Nanobody design against a DUF6292 domain-containing protein from Streptosporangiales

Target sequence: MAIRHVEPYTDEWLQQPISYVQQVVELLGDEVADWWEGPCDPRDATLRLTDGTALVWDEESGWRLGTFVSGGRGRHTELTGVRYLGHGLLPRPERVPSALQDARAGVGASSAWRPCYRSHRNCRDGFDVALDFYALA

Starting nanobody, numbered sequentially along the chain: EVQLVESGGGLVQTGDSLRLSCAASGSNIEDIISAWFRQAPGKQRELVARVSDYARPGYADFAKVRFTISRDTAKQTVYLQMSSLRPEDTAVYYCAVLDDVDAYWGQGTQVTVSS

Here is the predicted structure of the unmutated complex.
Amino acid sequence: MAIRHVEPYTDEWLQQPISYVQQVVELLGDEVADWWEGPCDPRDATLRLTDGTALVWDEESGWRLGTFVSGGRGRHTELTGVRYLGHGLLPRPERVPSALQDARAGVGASSAWRPCYRSHRNCRDGFDVALDFYALA
Amino acid sequence: EVQLVESGGGLVQTGDSLRLSCAASGSNIEDIISAWFRQAPGKQRELVARVSDYARPGYADFAKVRFTISRDTAKQTVYLQMSSLRPEDTAVYYCAVLDDVDAYWGQGTQVTVSS
Repeated sequence: MAIRHVEPYTDEWLQQPISYVQQVVELLGDEVADWWEGPCDPRDATLRLTDGTALVWDEESGWRLGTFVSGGRGRHTELTGVRYLGHGLLPRPERVPSALQDARAGVGASSAWRPCYRSHRNCRDGFDVALDFYALA
Repeated sequence: EVQLVESGGGLVQTGDSLRLSCAASGSNIEDIISAWFRQAPGKQRELVARVSDYARPGYADFAKVRFTISRDTAKQTVYLQMSSLRPEDTAVYYCAVLDDVDAYWGQGTQVTVSS
């Protein structure tokens, strides 16, 4: 089967993670006060939560939680007290709420240690194919 | 490790129904995302439908009314029920599963819909 290829830094490429992130936003519901895309390299997105914390997803390390310091659309998000949720780059959206609770409690798969699941510079490692499973958002 | 084998494709007429099956081995499909993709000649592969145990199924717009994805976890089998088939549905249909970022694919089954 031919692998679908999306050219890096095109609009299509930049938007691929959005389908995944939107599904997480929907499952978190009213807890998400606002959310936006960050810059690329790596592609990321930020979910500002109502309690003053934020979740950030990026294509190298997955989800992290911390106290929101600064950020905004197209800008790097700065957090303090960072904990990574674990569970890889694309944990199923329905697992993210429980992983968030574990990170708040400092238990489970959560860690202060930054995982490195992939390099954003490796544009042909199959990650974009995995994102296609979420393309229906 | 993970192996997927599709069956049920064939030549049918416009308006017919067809059920595709995908036998999975080497993993527990209830723990991962299952999907059907299709690829028509000269076109890029496109997602048809996906399912997991924890969210309702998702469908491409062309499939929302006419196709149903389902699973039998006891048989480790993923299904695509297709109804009201049209010539535009002619494609190779691929069963696929995703575990985090690791995608696994079947060999594909041809569906050809004649007028």

All structures and binding effects described here are computed, and none has been measured.

1. The first candidate changes two binder CDR3 residues, aspartate 100 to leucine and alanine 103 to tryptophan. Asp100 rests against target Gly88 and hydrogen-bonds to the backbone of Leu89 and Leu90, while Ala103 touches target Phe133. Predicted affinity falls sharply. No reliable complex emerges. Leucine cannot make those side-chain hydrogen bonds and tryptophan may be too bulky, so either could be responsible.

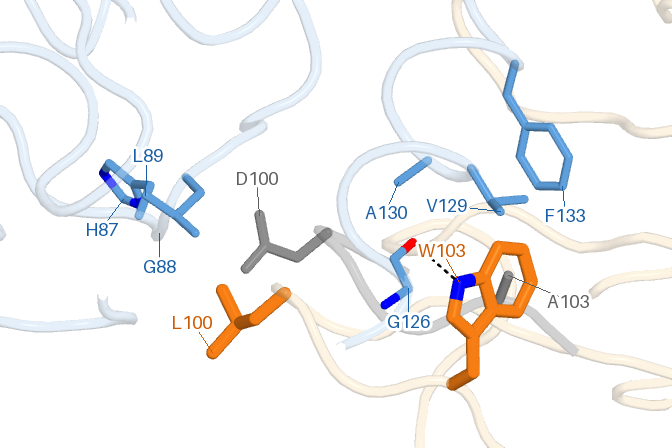
Aspartate 100 to leucine and alanine 103 to tryptophan near target Gly88, Leu89 and Phe133, with old side chains gray, new ones orange and target residues blue. These views use one predicted model apiece and draw its polar contacts as dashes; the description keeps to bonds found in a majority of the models.

2. In binder CDR1, the replacements are glutamate 30 to aspartate and aspartate 31 to glutamate. Both original residues only graze target Arg92. Predicted affinity is essentially unchanged, and the starting sequence remains the working design. The new side chains keep the same charge and marginal contact, which probably explains the indifference.

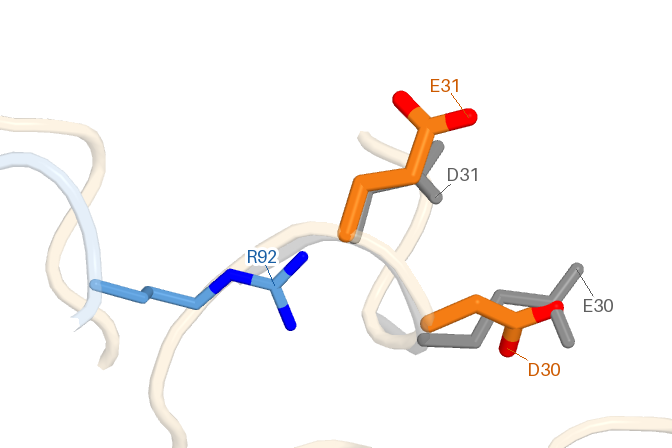
Glutamate 30 to aspartate and aspartate 31 to glutamate beside target Arg92.

3. Next come binder leucine 98 to isoleucine and alanine 103 to serine, both in CDR3. Each original residue lies against target Phe133, and Leu98 also meets Ala130. The candidate outperforms in silico and becomes the working design. Those contacts persist, and binder Val101 now reaches Ala130 too. A subtly better fit against this target helix is plausible, though neither replacement can be credited alone.

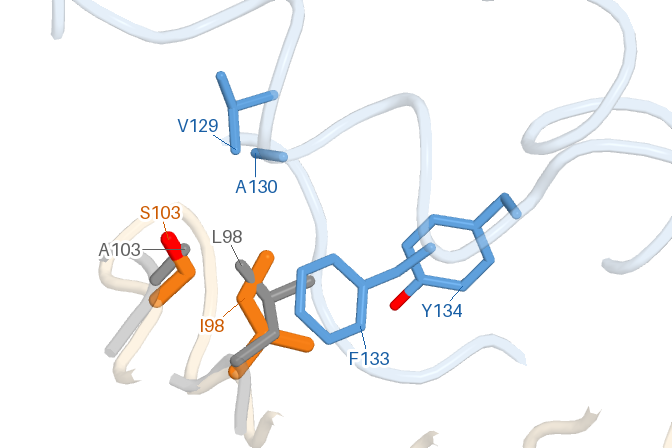
Leucine 98 to isoleucine and alanine 103 to serine near target Ala130 and Phe133.

4. Two binder residues touching target Phe133 change together: alanine 35 to isoleucine in CDR1 and alanine 96 to valine in CDR3. The result is a steep fall in predicted affinity. The binder has no dependable pose, perhaps because branched side chains fill space that the target's ring needs.

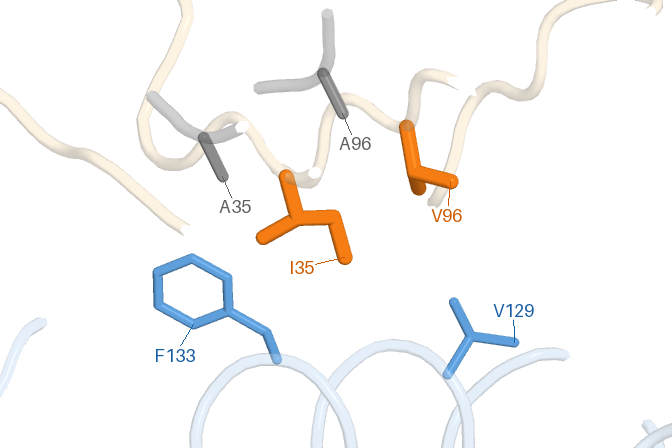
Alanine 35 to isoleucine and alanine 96 to valine near target Val129 and Phe133.

5. This candidate combines binder alanine 35 to phenylalanine with aspartate 100 to tryptophan. Ala35 contacts target Phe133, and Asp100 holds the backbone of the target's Leu89–Leu90 loop. It underperforms badly in silico. Its placement on the target is uncertain, and both crowding at Phe133 and lost hydrogen bonds are possible causes.

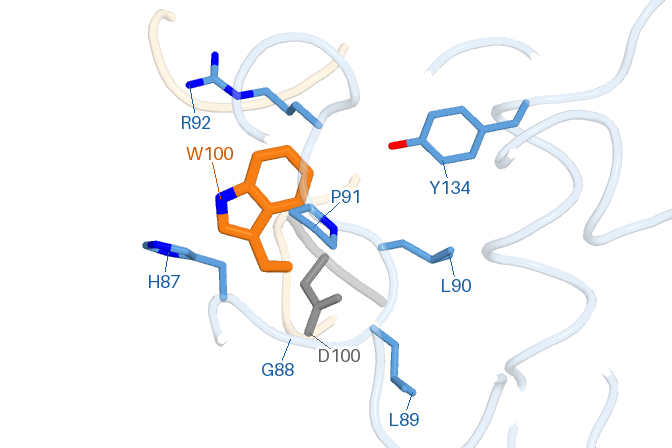
Aspartate 100 to tryptophan, laid onto the earlier design's pose, near target Gly88, Leu89 and Leu90.

6. The binder replacements are aspartate 31 to leucine, at the fringe of target Arg92, and aspartate 100 to asparagine, at the loop-binding position. Predicted affinity holds level, so the working design stays. Asn100 keeps the backbone hydrogen bonds and adds one to target His87, while Leu31 bonds to Arg92 through its own backbone. Binder Glu30 and Ile33 lose contact with Arg92. Hydrogen bonding at position 100 appears to matter more than charge.

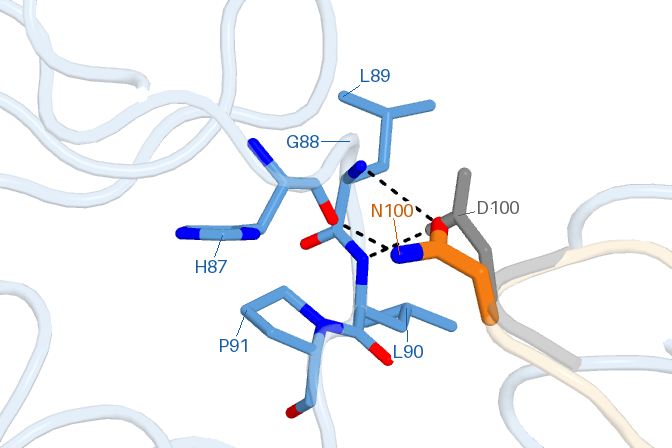
Aspartate 100 to asparagine beside target His87, Gly88, Leu89 and Leu90.

7. Binder aspartate 31 to asparagine is paired with valine 101 to alanine. Asp31 skims target Arg92, whereas Val101 in CDR3 nestles among target Leu89, Leu90, Phe127 and Ala130. Predicted affinity falls a long way. Asn31 makes a backbone hydrogen bond to Arg92, but Ala101 retains only Phe127, and binder Arg45 loses its salt bridge to target Asp132. Since position 31 has tolerated other residues, an underfilled hydrophobic pocket is the likelier cause.

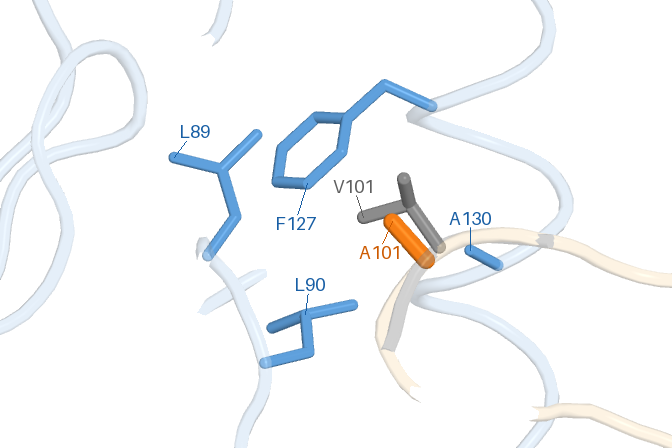
Valine 101 to alanine among target Leu89, Leu90, Phe127 and Ala130.

8. Here the binder takes glycine 58 to lysine in CDR2 and aspartate 99 to glutamate in CDR3. Neither original residue contacts the target consistently. Predicted affinity rises, and both replacements enter the working design. Lys58 forms a salt bridge with target Glu26, while Glu99 still has no steady partner. The new charge pair may account for the gain, although it is not tested separately.

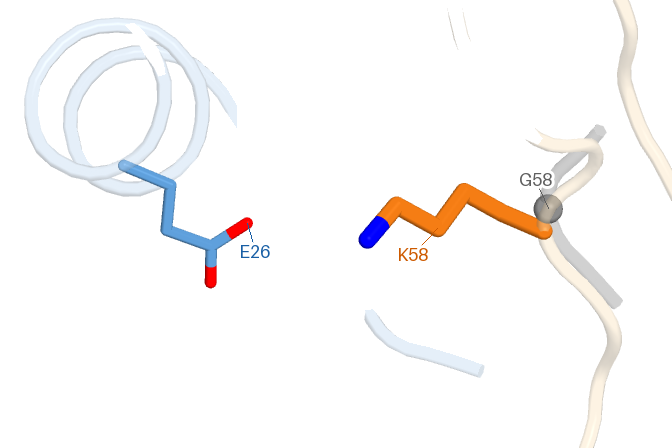
Glycine 58 to lysine beside target Glu26.

9. The next pair is binder isoleucine 32 to tyrosine in CDR1 and tyrosine 54 to glutamate in CDR2. Ile32 brushes target Arg92, and Tyr54 lies against Arg92 and Glu94. This candidate outperforms the working design in silico and replaces it. Tyr32 stays peripheral, but Glu54 forms salt bridges with target Arg92 and Arg95, and binder Glu99 now pairs with Arg92. Matching these positive charges seems to outweigh losing the Lys58 salt bridge and binder Ser52's hydrogen bond to Glu94.

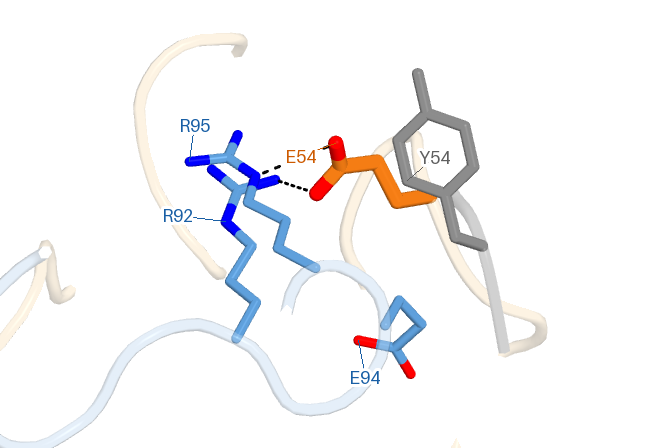
Tyrosine 54 to glutamate near target Arg92, Glu94 and Arg95.

10. Binder isoleucine 33 to leucine in CDR1 accompanies arginine 50 to tryptophan in CDR2. Ile33 touches target Arg92 and Tyr134. Arg50 also meets Tyr134 and hydrogen-bonds to target Gln23 and the Phe133 backbone. A large fall in predicted affinity follows. Leu33 trades Tyr134 for Phe133, and Trp50 lies against Gln23, Phe133, Tyr134 and Ala137 without arginine's hydrogen bonds. Added surface contact may be a poor substitute for those polar links.

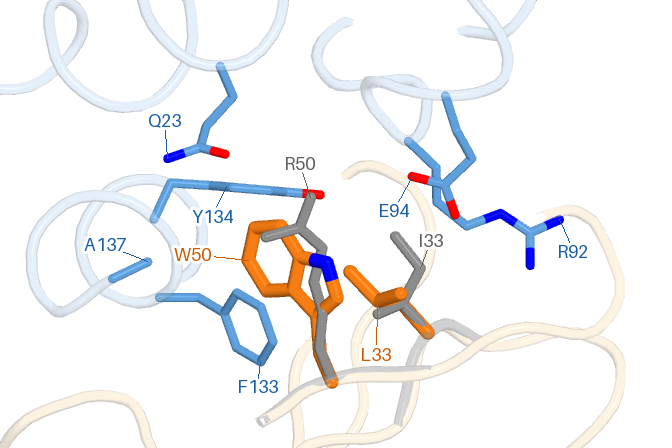
Arginine 50 to tryptophan and isoleucine 33 to leucine, with the old binder laid onto the new pose, near target Gln23, Arg92, Phe133 and Tyr134.

11. The replacements are binder isoleucine 33 to glutamine and isoleucine 98 to tryptophan. Ile33 contacts target Arg92 and Tyr134, and Ile98 contacts Ala130 and Phe133. The candidate performs about equally in silico and is not kept. Both new residues hydrogen-bond to Tyr134, and Trp98 still covers Phe133. Losing contact with Ala130 at position 98, and between binder Val101 and target Leu90, may offset those gains.

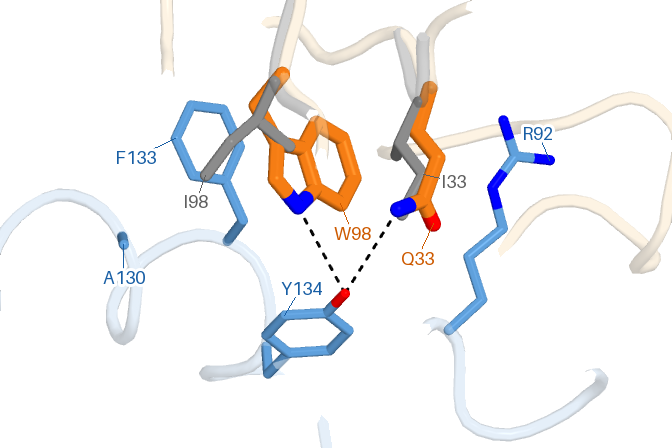
Isoleucine 33 to glutamine and isoleucine 98 to tryptophan near target Arg92, Ala130, Phe133 and Tyr134.

12. Binder isoleucine 98 to serine and aspartate 100 to alanine alter the residues facing target Ala130 and Phe133 and the Leu89–Leu90 backbone, respectively. Predicted affinity falls heavily. Ser98 keeps only Phe133, Ala100 makes no hydrogen bonds to the loop, and binder Val101 slips from Leu90 and Ala130. The smaller side chains probably loosen CDR3 as a whole.

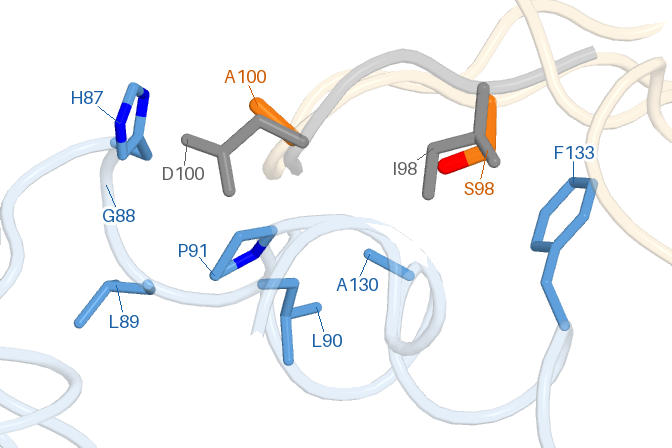
Isoleucine 98 to serine and aspartate 100 to alanine near target Leu89, Leu90, Ala130 and Phe133.

13. At the same binder positions, with the same starting contacts, the changes are isoleucine 98 to valine and aspartate 100 to phenylalanine. In silico, the candidate underperforms by a wide margin. Val98 preserves contact with target Ala130 and Phe133, but Phe100 only grazes Ala130, and binder Glu99 loses its salt bridge to Arg92. The missing loop hydrogen bonds are the stronger suspect.

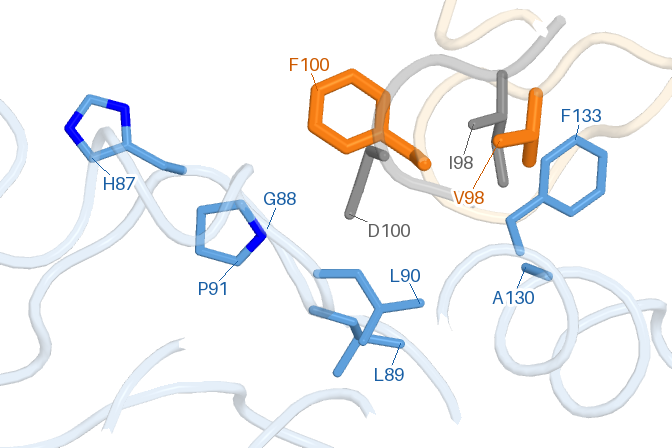
Isoleucine 98 to valine and aspartate 100 to phenylalanine near target Leu89, Leu90, Ala130 and Phe133.

14. Binder aspartate 100 to asparagine returns, now with serine 103 to glutamate. Asp100 bonds to the target loop, and Ser103 touches target Phe133. There is no appreciable change in predicted affinity, and the working design stands. Asn100 again bonds to the backbone of His87, Leu89 and Leu90, while Glu103 contacts Val129 and Phe133. Position 103 apparently has room for a longer, flexible side chain.

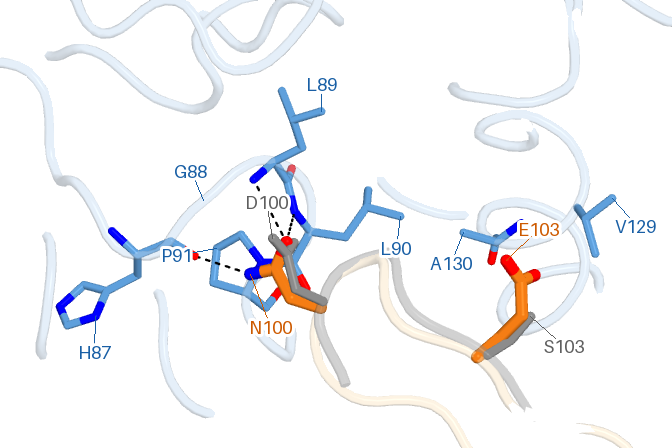
Aspartate 100 to asparagine and serine 103 to glutamate near target His87, Leu89, Leu90 and Val129.

15. This candidate carries binder alanine 35 to isoleucine and alanine 96 to phenylalanine, where both alanines meet target Phe133. Predicted affinity falls markedly. Both new residues touch Phe133, and Phe96 reaches Val129, but binder Phe37 loses target Asp132 and Phe133, and Ile33 loses Tyr134. The extra bulk seems to displace neighboring contacts.

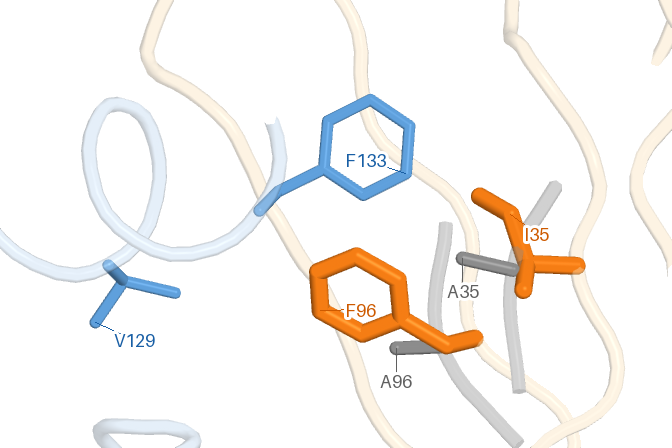
Alanine 35 to isoleucine and alanine 96 to phenylalanine near target Val129 and Phe133.

16. The binder changes are alanine 55 to phenylalanine in CDR2 and isoleucine 98 to glycine. Ala55 rests on target Glu94, and Ile98 on Ala130 and Phe133. The candidate underperforms in silico. Phe55 finds no stable contact, Gly98 scarcely reaches Phe133, and binder Glu54 loses its salt bridge to Arg92. Weaker packing and weaker charge pairing could both contribute.

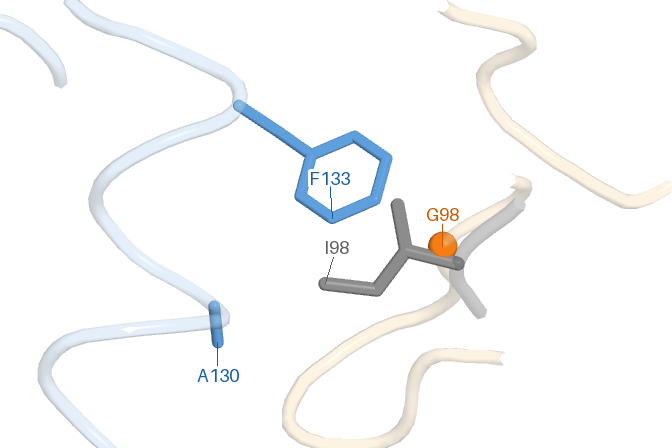
Isoleucine 98 to glycine near target Ala130 and Phe133.

17. Binder tyrosine 32 to asparagine is combined with serine 103 to proline. Tyr32 is at the edge of target Arg92, and Ser103 contacts Phe133. Predicted affinity falls substantially. Asn32 remains peripheral and Pro103 touches Val129 and Phe133, so their contacts do not explain the drop. Proline may distort CDR3, which would fit the loss of binder Glu99's salt bridge to Arg92.

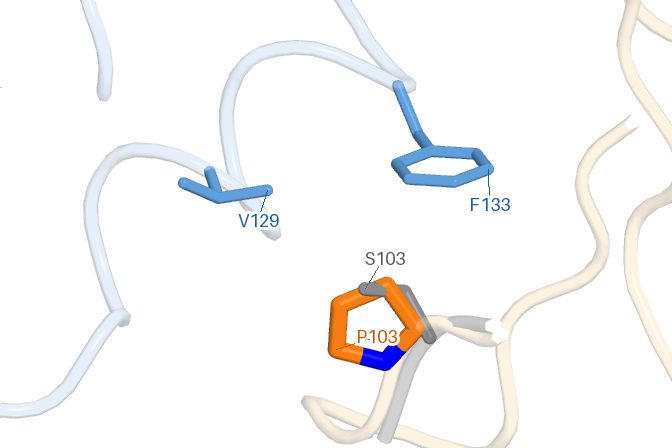
Serine 103 to proline near target Val129 and Phe133.

18. The replacements are binder isoleucine 33 to tryptophan and valine 101 to glutamate. Ile33 meets target Arg92 and Tyr134, and Val101 occupies the pocket lined by Leu89, Leu90, Phe127 and Ala130. The candidate strongly underperforms in silico. Trp33 keeps its partners and adds Pro93, but Glu101 makes only glancing contacts, and binder Glu54 sits near the like-charged target Glu94. A carboxylate probably suits the hydrophobic pocket poorly.

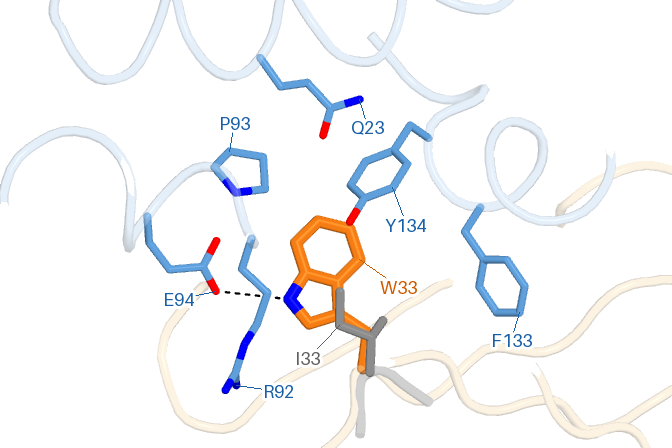
Isoleucine 33 to tryptophan near target Arg92, Pro93 and Tyr134.

The best design overall is candidate 9, which carries isoleucine 32 to tyrosine, tyrosine 54 to glutamate, glycine 58 to lysine, leucine 98 to isoleucine, aspartate 99 to glutamate and alanine 103 to serine. It far outperforms the starting nanobody in silico, and its interface is modelled with confidence.

Final sequence: EVQLVESGGGLVQTGDSLRLSCAASGSNIEDYISAWFRQAPGKQRELVARVSDEARPKYADFAKVRFTISRDTAKQTVYLQMSSLRPEDTAVYYCAVIEDVDSYWGQGTQVTVSS

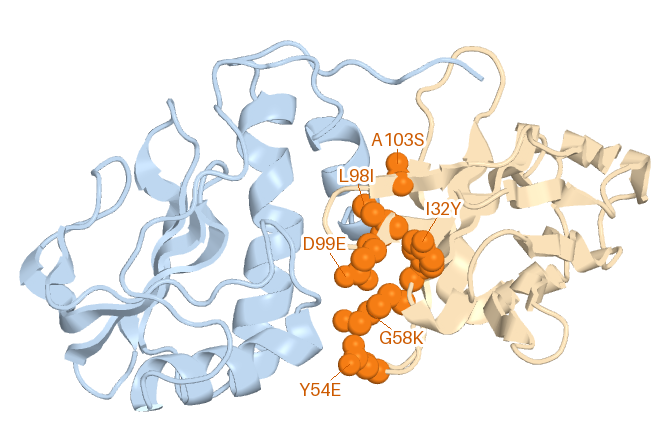
The whole final complex, with the target pale blue, the binder pale orange and side chains that differ from the start shown as orange spheres.

The predictions favor a binder that surrounds target Phe133 without crowding it: alanines at 35 and 96, a hydrophobic residue such as isoleucine at 98, serine or glutamate at 103, and framework Phe37 and Trp105 alongside. They favor aspartate or asparagine at binder position 100 to hydrogen-bond with the target's Leu89–Leu90 backbone, and valine at 101 to fill the adjacent pocket. Binder glutamates at 54 and 99 complement the target's Arg92–Arg95 patch, while binder Arg50 supplies hydrogen bonds to Gln23 and the Phe133 backbone.

Because replacements come in pairs, these individual preferences are inferences. On that basis, the predictions argue against bulk at binder positions 35 and 96, nonpolar or aromatic residues at 100, a smaller or charged residue at 101, glycine or serine at 98, tryptophan at 50, and proline or tryptophan at 103.